Client: The target is a bacterial thioredoxin-like fold domain-containing protein.

Target sequence: MVEIKIFGKKNCAKCQTTKNKFHFFLKEWKVSDKVKVSFYDMDTVDGLAEGAFYGVGEVPTSILEKDGREEARWTGEVPKSEDFKKYLRERP

Starting minibinder: MTEDEVWKELVKLTQEFVKRQKAEGKGKSREEIVRETKEFIRTEGSEYWELHQRLLAEKEKEEESS

Here is the predicted structure of the unmutated complex.
């Protein structure tokens, strides 16, 4: 089970770009039903607490997990699709 | 202090709390630590939290009144 946790803010352009980019490419690669994408708003109590647990100190921060284990993270940037694609390549 | 400066301090304080809970709370689940962290934000962190929310709301009103 692949999960992508995006920590950001509603008024953060890079954060919104990151969220949209993940949704776009997961749809393009036809794996949207195999990858869970969650957005954590760090201007809420819930999102701030989750961010603290995962050690998030700036936004956007994207964390890719496989089976609950962190495989990659991108801090302070919009991840490149080629970089996160390699974690989503599974045998057909 | 600006909204961003308050937010960064709040993030720092909250991360420090989590680090302490992970070090002291051997066997605590993610869900338990997160729940305790939300309570920390609402109690011990409440001055920064309330200031952050006020500054954020002022910023949003500015955007709506343009």
């Amino acid at each position: 089970m692949v999960e992508i946790k995006i920590f950001g803010k509603k008024n953060c352009a890079k954060c919104q770009t990151t969220k949209n980019k993940f949704h776009f490419f997961l749809k393009e690669w036809k794996v949207s039903d195999k990858v869970k994408v969650s957005f954590y708003d760090m201007d809420t109590v819930d999102g701030l607490a989750e961010g603290a647990f995962y050690g998030v100190g700036e936004v956007p921060t994207s964390i890719l997990e496989k089976d609950g284990r962190e495989e990659a993270r991108w801090t302070g940037e919009v991840p490149k699709s080629e970089d996160f694609k390699k974690y989503l390549r599974e045998r057909p | 202090m600006t909204e961003d400066e308050v937010w960064k301090e709040l993030v720092k304080l909250t991360q420090e709390f989590v680090k302490r809970q992970k070090a002291e709370g051997k066997g605590k689940s993610r869900e338990e630590i997160v729940r305790e962290t939300k309570e920390f934000i609402r109690t011990e962190g409440s001055e920064y939290w309330e200031l952050h929310q006020r500054l954020l709301a002022e910023k949003e009103k500015e955007e709506e009144s343009s």

Consultant: All structures and outcomes here are computed predictions, unconfirmed by experiment.

Client: What do E9L and R30K do to the binder?

Consultant: Glu9, in helix 1, has no steady contact; Arg30, in helix 2, salt-bridges target Glu50 and touches Phe53. The variant ranks better and becomes the reference, the design that edits build on. Lys30 keeps both contacts and hydrogen-bonds to target Tyr54, perhaps offsetting the like charge of nearby target Lys5. Neither edit is isolated.

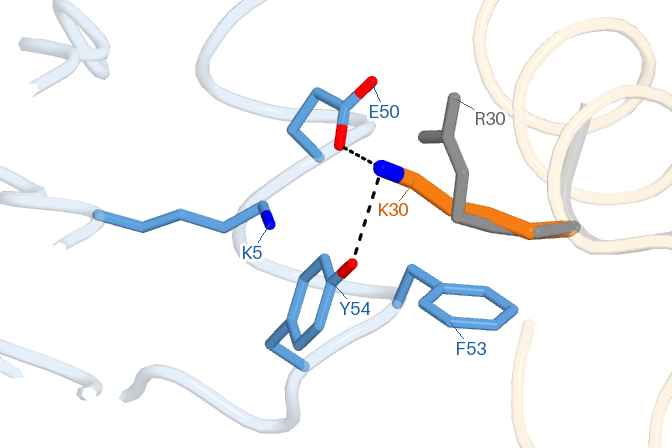
R30K is shown with target Lys5, Glu50, Phe53 and Tyr54 (old side chain gray, new orange, target blue). Throughout, dashed lines are the polar contacts of just the one model drawn; the text goes by what most predictions agree on, which may be fewer bonds.

Client: And H52F?

Consultant: His52, in helix 2, touches and hydrogen-bonds to target Asp43. This is a predicted gain, carried forward. Phe52 still rests on Asp43, although the hydrogen bond goes, as does binder Glu3's salt bridge to target Lys9. A nonpolar ring's packing may matter more here than polar pairing.

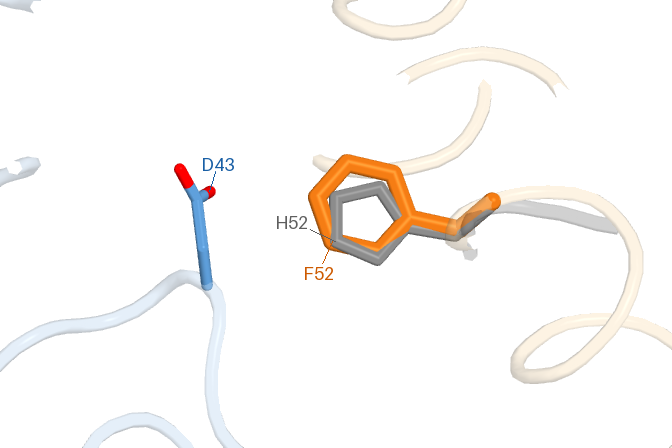
H52F is shown beside target Asp43.

Client: What about W7Y with V34F?

Consultant: Trp7, in helix 1, lies against target Lys9, Met42, Glu58 and Val59 and hydrogen-bonds to Met42's backbone; Val34, in helix 2, touches target Phe53. The pair ranks worse, so the reference stands. Tyr7 bonds to target Gly57's backbone instead and loses Glu58 and Val59, while Phe34 trades Phe53 for target Asp46, Ala49 and Glu50. Either the smaller ring at 7 or the bulk at 34 could be responsible.

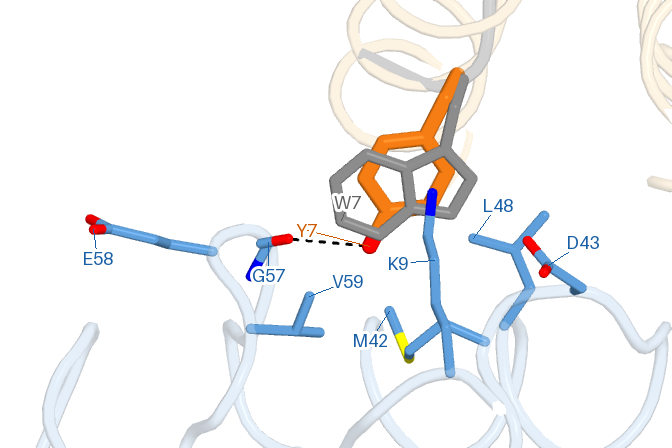
W7Y is shown with target residues including Lys9, Met42, Gly57, Glu58 and Val59.

Client: How about I41W and F52V?

Consultant: Ile41, in helix 2, meets target Val45, Leu48 and Ala49; Phe52 covers target Asp43. The predicted loss is large, and both edits are dropped. Trp41 retains only Val45, and Val52 has no steady contact. Tryptophan probably fits this hydrophobic patch poorly, while valine may be too short.

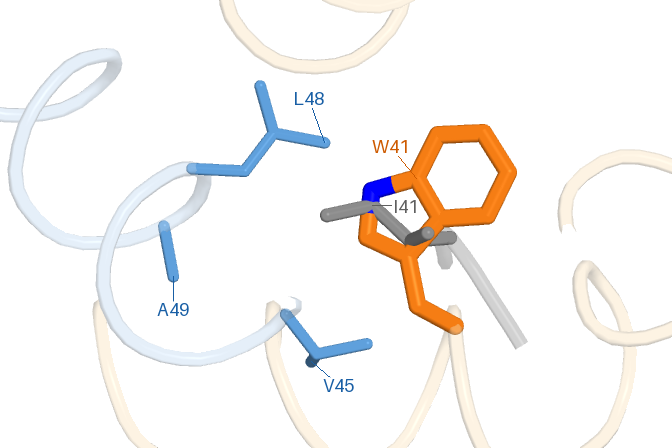
I41W is shown with target Val45, Leu48 and Ala49.

Client: What does V18W do?

Consultant: Val18, in helix 1, sits against target Ala52 and Phe53. The variant ranks far worse and is discarded. Trp18 touches only Phe53; binder Gln15 loses packing, and binder Lys22 its hydrogen bond to Phe53's backbone. The bulky ring likely pushes its neighbors off the target.

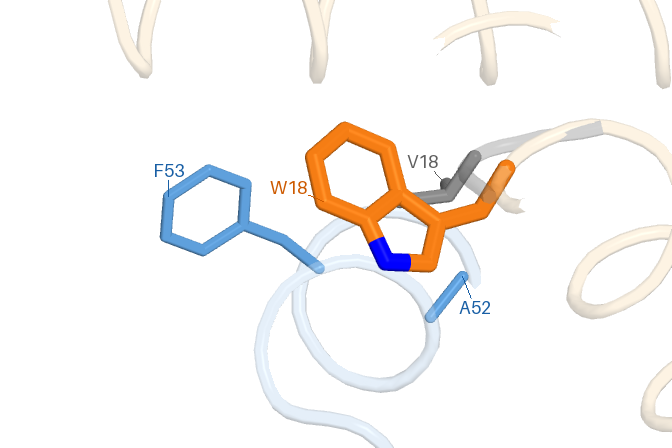
V18W is shown with target Ala52 and Phe53.

Client: And K22R with F52I?

Consultant: Lys22, in helix 1, touches target Phe53 and bonds to its backbone; Phe52 rests on target Asp43. A predicted loss leaves the reference in place. Arg22 preserves lysine's contacts, but Ile52 loses Asp43, and binder Gln53 no longer bonds to that residue's backbone. That points tentatively to F52I.

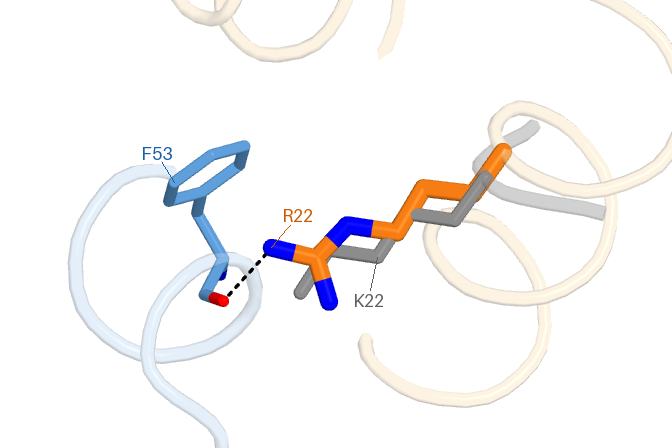
K22R is shown beside target Phe53.

Client: What if K22R comes with S66Q?

Consultant: Lys22 again holds target Phe53, while Ser66, at the binder's tail, has no steady contact. This pair ranks better and becomes the reference. The contacts are unchanged, so they don't explain the gain, though it strengthens the case against F52I.

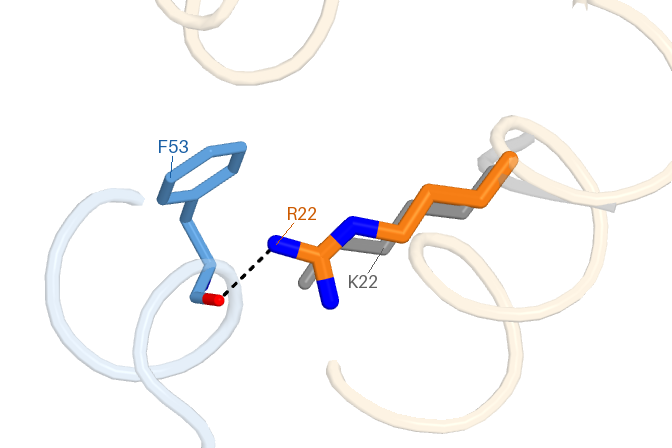
K22R is shown against target Phe53.

Client: How does Q15I fare?

Consultant: Gln15, in helix 1, touches target Ala52 and Gly55 and hydrogen-bonds to Val56's backbone. The variant ranks about the same and isn't kept. Ile15 retains the packing without the bond, and binder Val11 reaches target Gly57, possibly compensating.

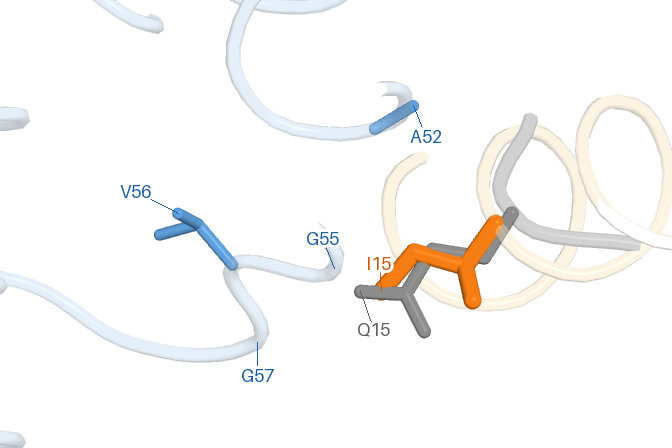
Q15I is shown with target Ala52, Gly55, Val56 and Gly57.

Client: And E39R?

Consultant: Glu39, in helix 2, makes no lasting target contact. The ranking is essentially unchanged, and the reference stays. Arg39 makes none either, which probably explains why reversing the charge matters little.

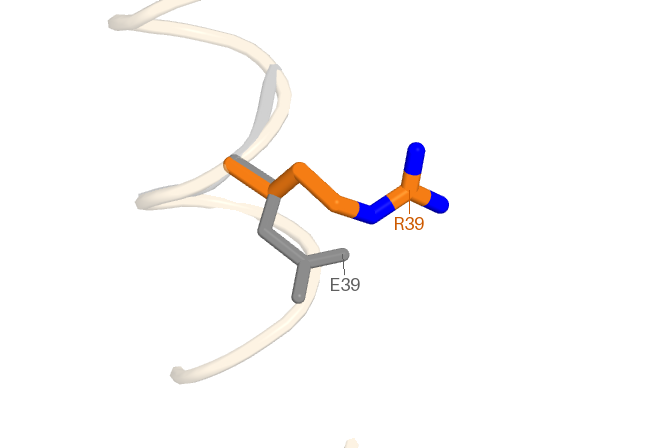
E39R is shown with no target residue close enough to draw.

Client: What about K12R alongside Q15I?

Consultant: Lys12, in helix 1, has no steady partner; Gln15 engages target Ala52, Gly55 and Val56. The result is roughly level, and neither edit is kept. Arg12 stays off the target and Ile15 behaves as before, suggesting this charge-preserving swap adds little.

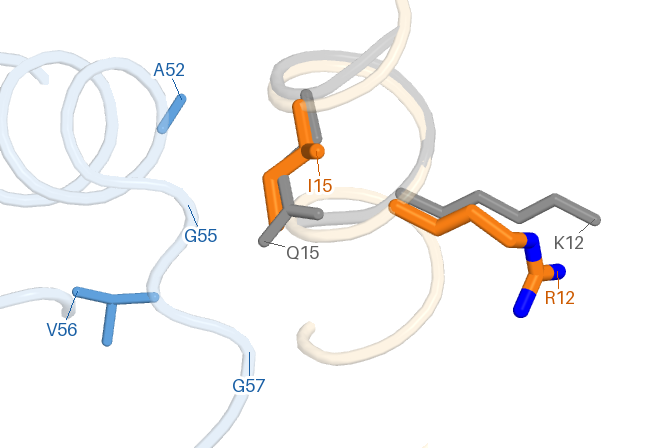
Q15I and K12R are shown with target Ala52, Gly55, Val56 and Gly57.

Client: And L10V with T14I?

Consultant: In helix 1, Leu10 grazes target Leu48 and Thr14 packs against it. A large predicted loss rules the pair out. Val10 still grazes Leu48 and Ile14 adds target Ala52, but binder Gln15, Val18 and Ile41 lose target Gly55, Phe53 and Ala49, respectively. Extra bulk at 14 may unseat them, although L10V could contribute.

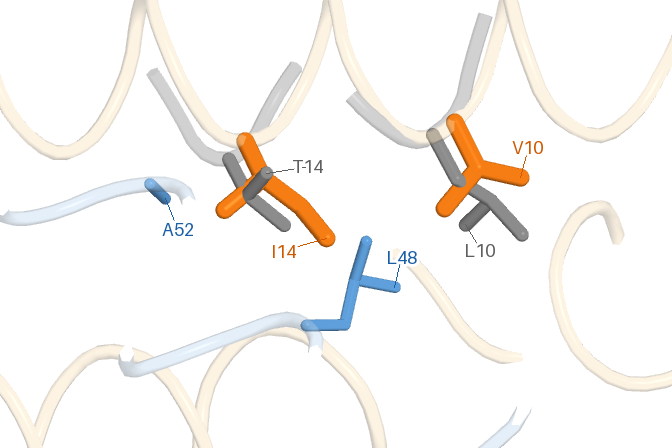
T14I and L10V are shown with target Leu48 and Ala52.

Client: What happens with V34I and F52N?

Consultant: Val34 now touches target Ala49 and Phe53; Phe52 covers target Asp43. The variant ranks worse and is set aside. Ile34 keeps its partners and adds target Glu50, whereas Asn52 only brushes Asp43. Losing the ring's packing seems the likelier cause.

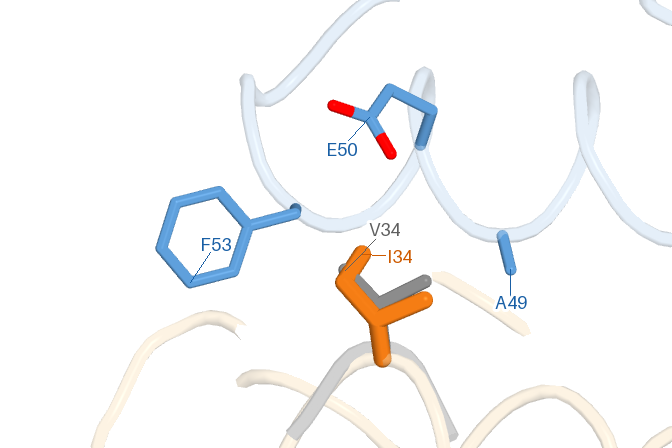
V34I is shown with target Ala49, Glu50 and Phe53.

Client: And I33L?

Consultant: Ile33, in helix 2, leans on target Phe53. The ranking hardly moves, so the reference remains. Leu33 keeps that contact, and binder Val34 picks up target Glu50. Either aliphatic shape apparently suits the aromatic ring.

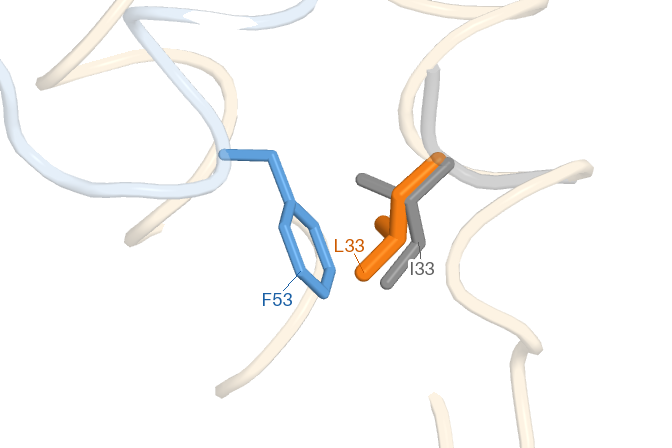
I33L is shown beside target Phe53.

Client: How about T14S with Q15I?

Consultant: Thr14 touches target Leu48; Gln15 meets target Ala52, Gly55 and Val56. This ranks about even and isn't adopted. Ser14 only skims Leu48 and Ala52, and Ile15 lacks the backbone bond, but binder Val11 gains target Leu48 and Gly57. That may make a smaller residue at 14 tolerable.

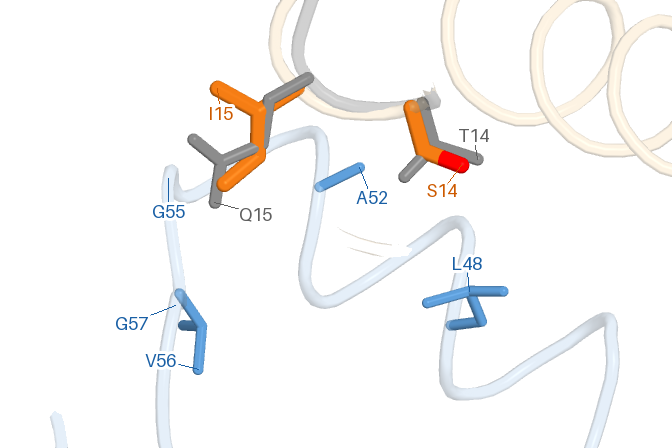
Q15I and T14S are shown with target Leu48, Ala52, Gly55, Val56 and Gly57.

Client: And I41L with F52N?

Consultant: Ile41 spans target Val45, Leu48 and Ala49; Phe52 lies on target Asp43. The pair ranks far worse and is dropped. Leu41 holds only Leu48, and Asn52 scarcely reaches Asp43. Since the other F52N variant loses less, isoleucine's particular branching probably matters, though I41L isn't isolated.

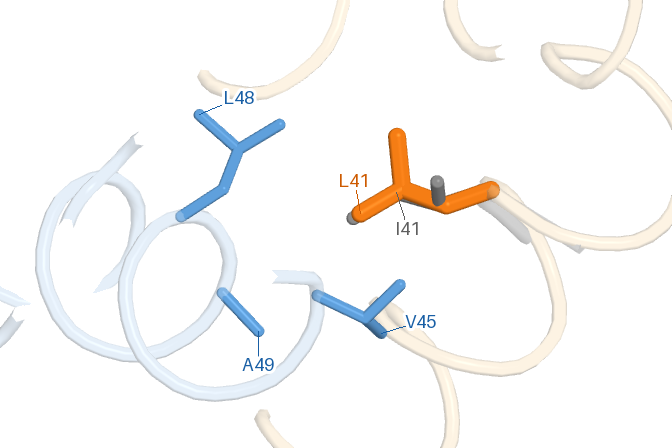
I41L is shown with target Val45, Leu48 and Ala49.

Client: What does V34R do?

Consultant: Val34 nestles against target Ala49 and Phe53. The edit brings a predicted loss and isn't kept. Arg34 retains Phe53, salt-bridges target Glu50 and hydrogen-bonds to target Tyr54, but gives up Ala49, while binder Lys30 stops packing against Tyr54. The new polar contacts apparently don't repay the lost packing.

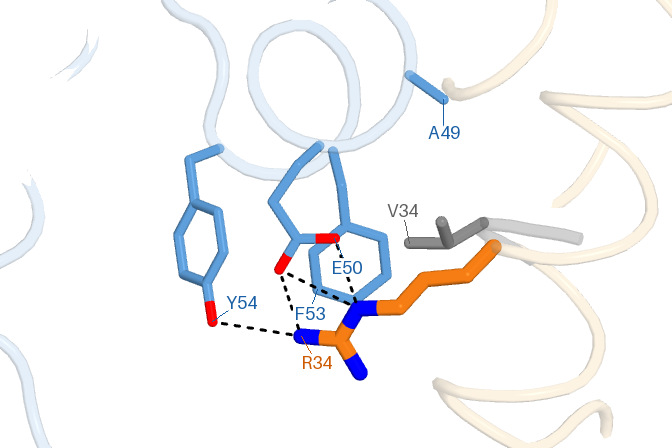
V34R is shown with target Ala49, Glu50, Phe53 and Tyr54.

Client: Which design is best overall?

Consultant: The one carrying E9L, K22R, R30K, H52F and S66Q, which ranks far better than the start and has a confidently predicted interface.

Final sequence: MTEDEVWKLLVKLTQEFVKRQRAEGKGKSKEEIVRETKEFIRTEGSEYWELFQRLLAEKEKEEESQ

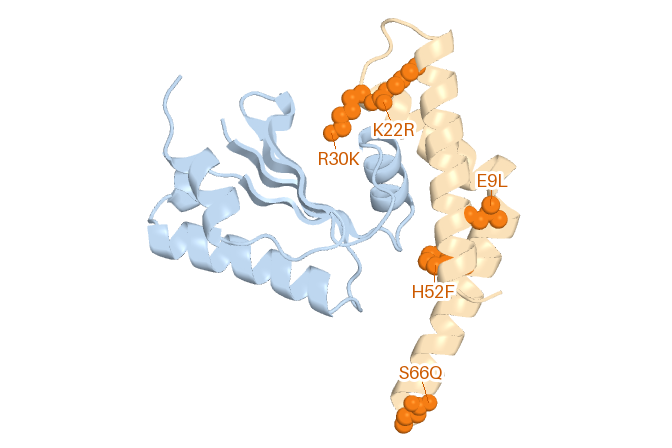
The final complex is shown with the target pale blue, the binder pale orange and changed side chains as orange spheres.

Client: So what does this target want from a binder?

Consultant: The predictions favor closely fitted aliphatic side chains along the target helix bearing Val45, Leu48, Ala49, Ala52 and Phe53: valine at binder positions 18 and 34, isoleucine at 41, and isoleucine or leucine at 33. Position 14 seems to suit something small. Aromatics cover the target's loops, with binder Trp7 at Met42 and Val59, and binder Phe52 and the unvaried Trp49 at Asp43. Binder Arg22, Lys30 and the unvaried Lys38 supply polar links to target Phe53's backbone, Glu50 and Asp46, respectively.

Binder positions 12, 15 and 39 tolerate the edits tried. The predictions disfavor tryptophan at 18 and arginine at 34 and, less certainly because those edits come in pairs, enlarging 14, reshaping 41, shrinking 7 or removing the ring at 52.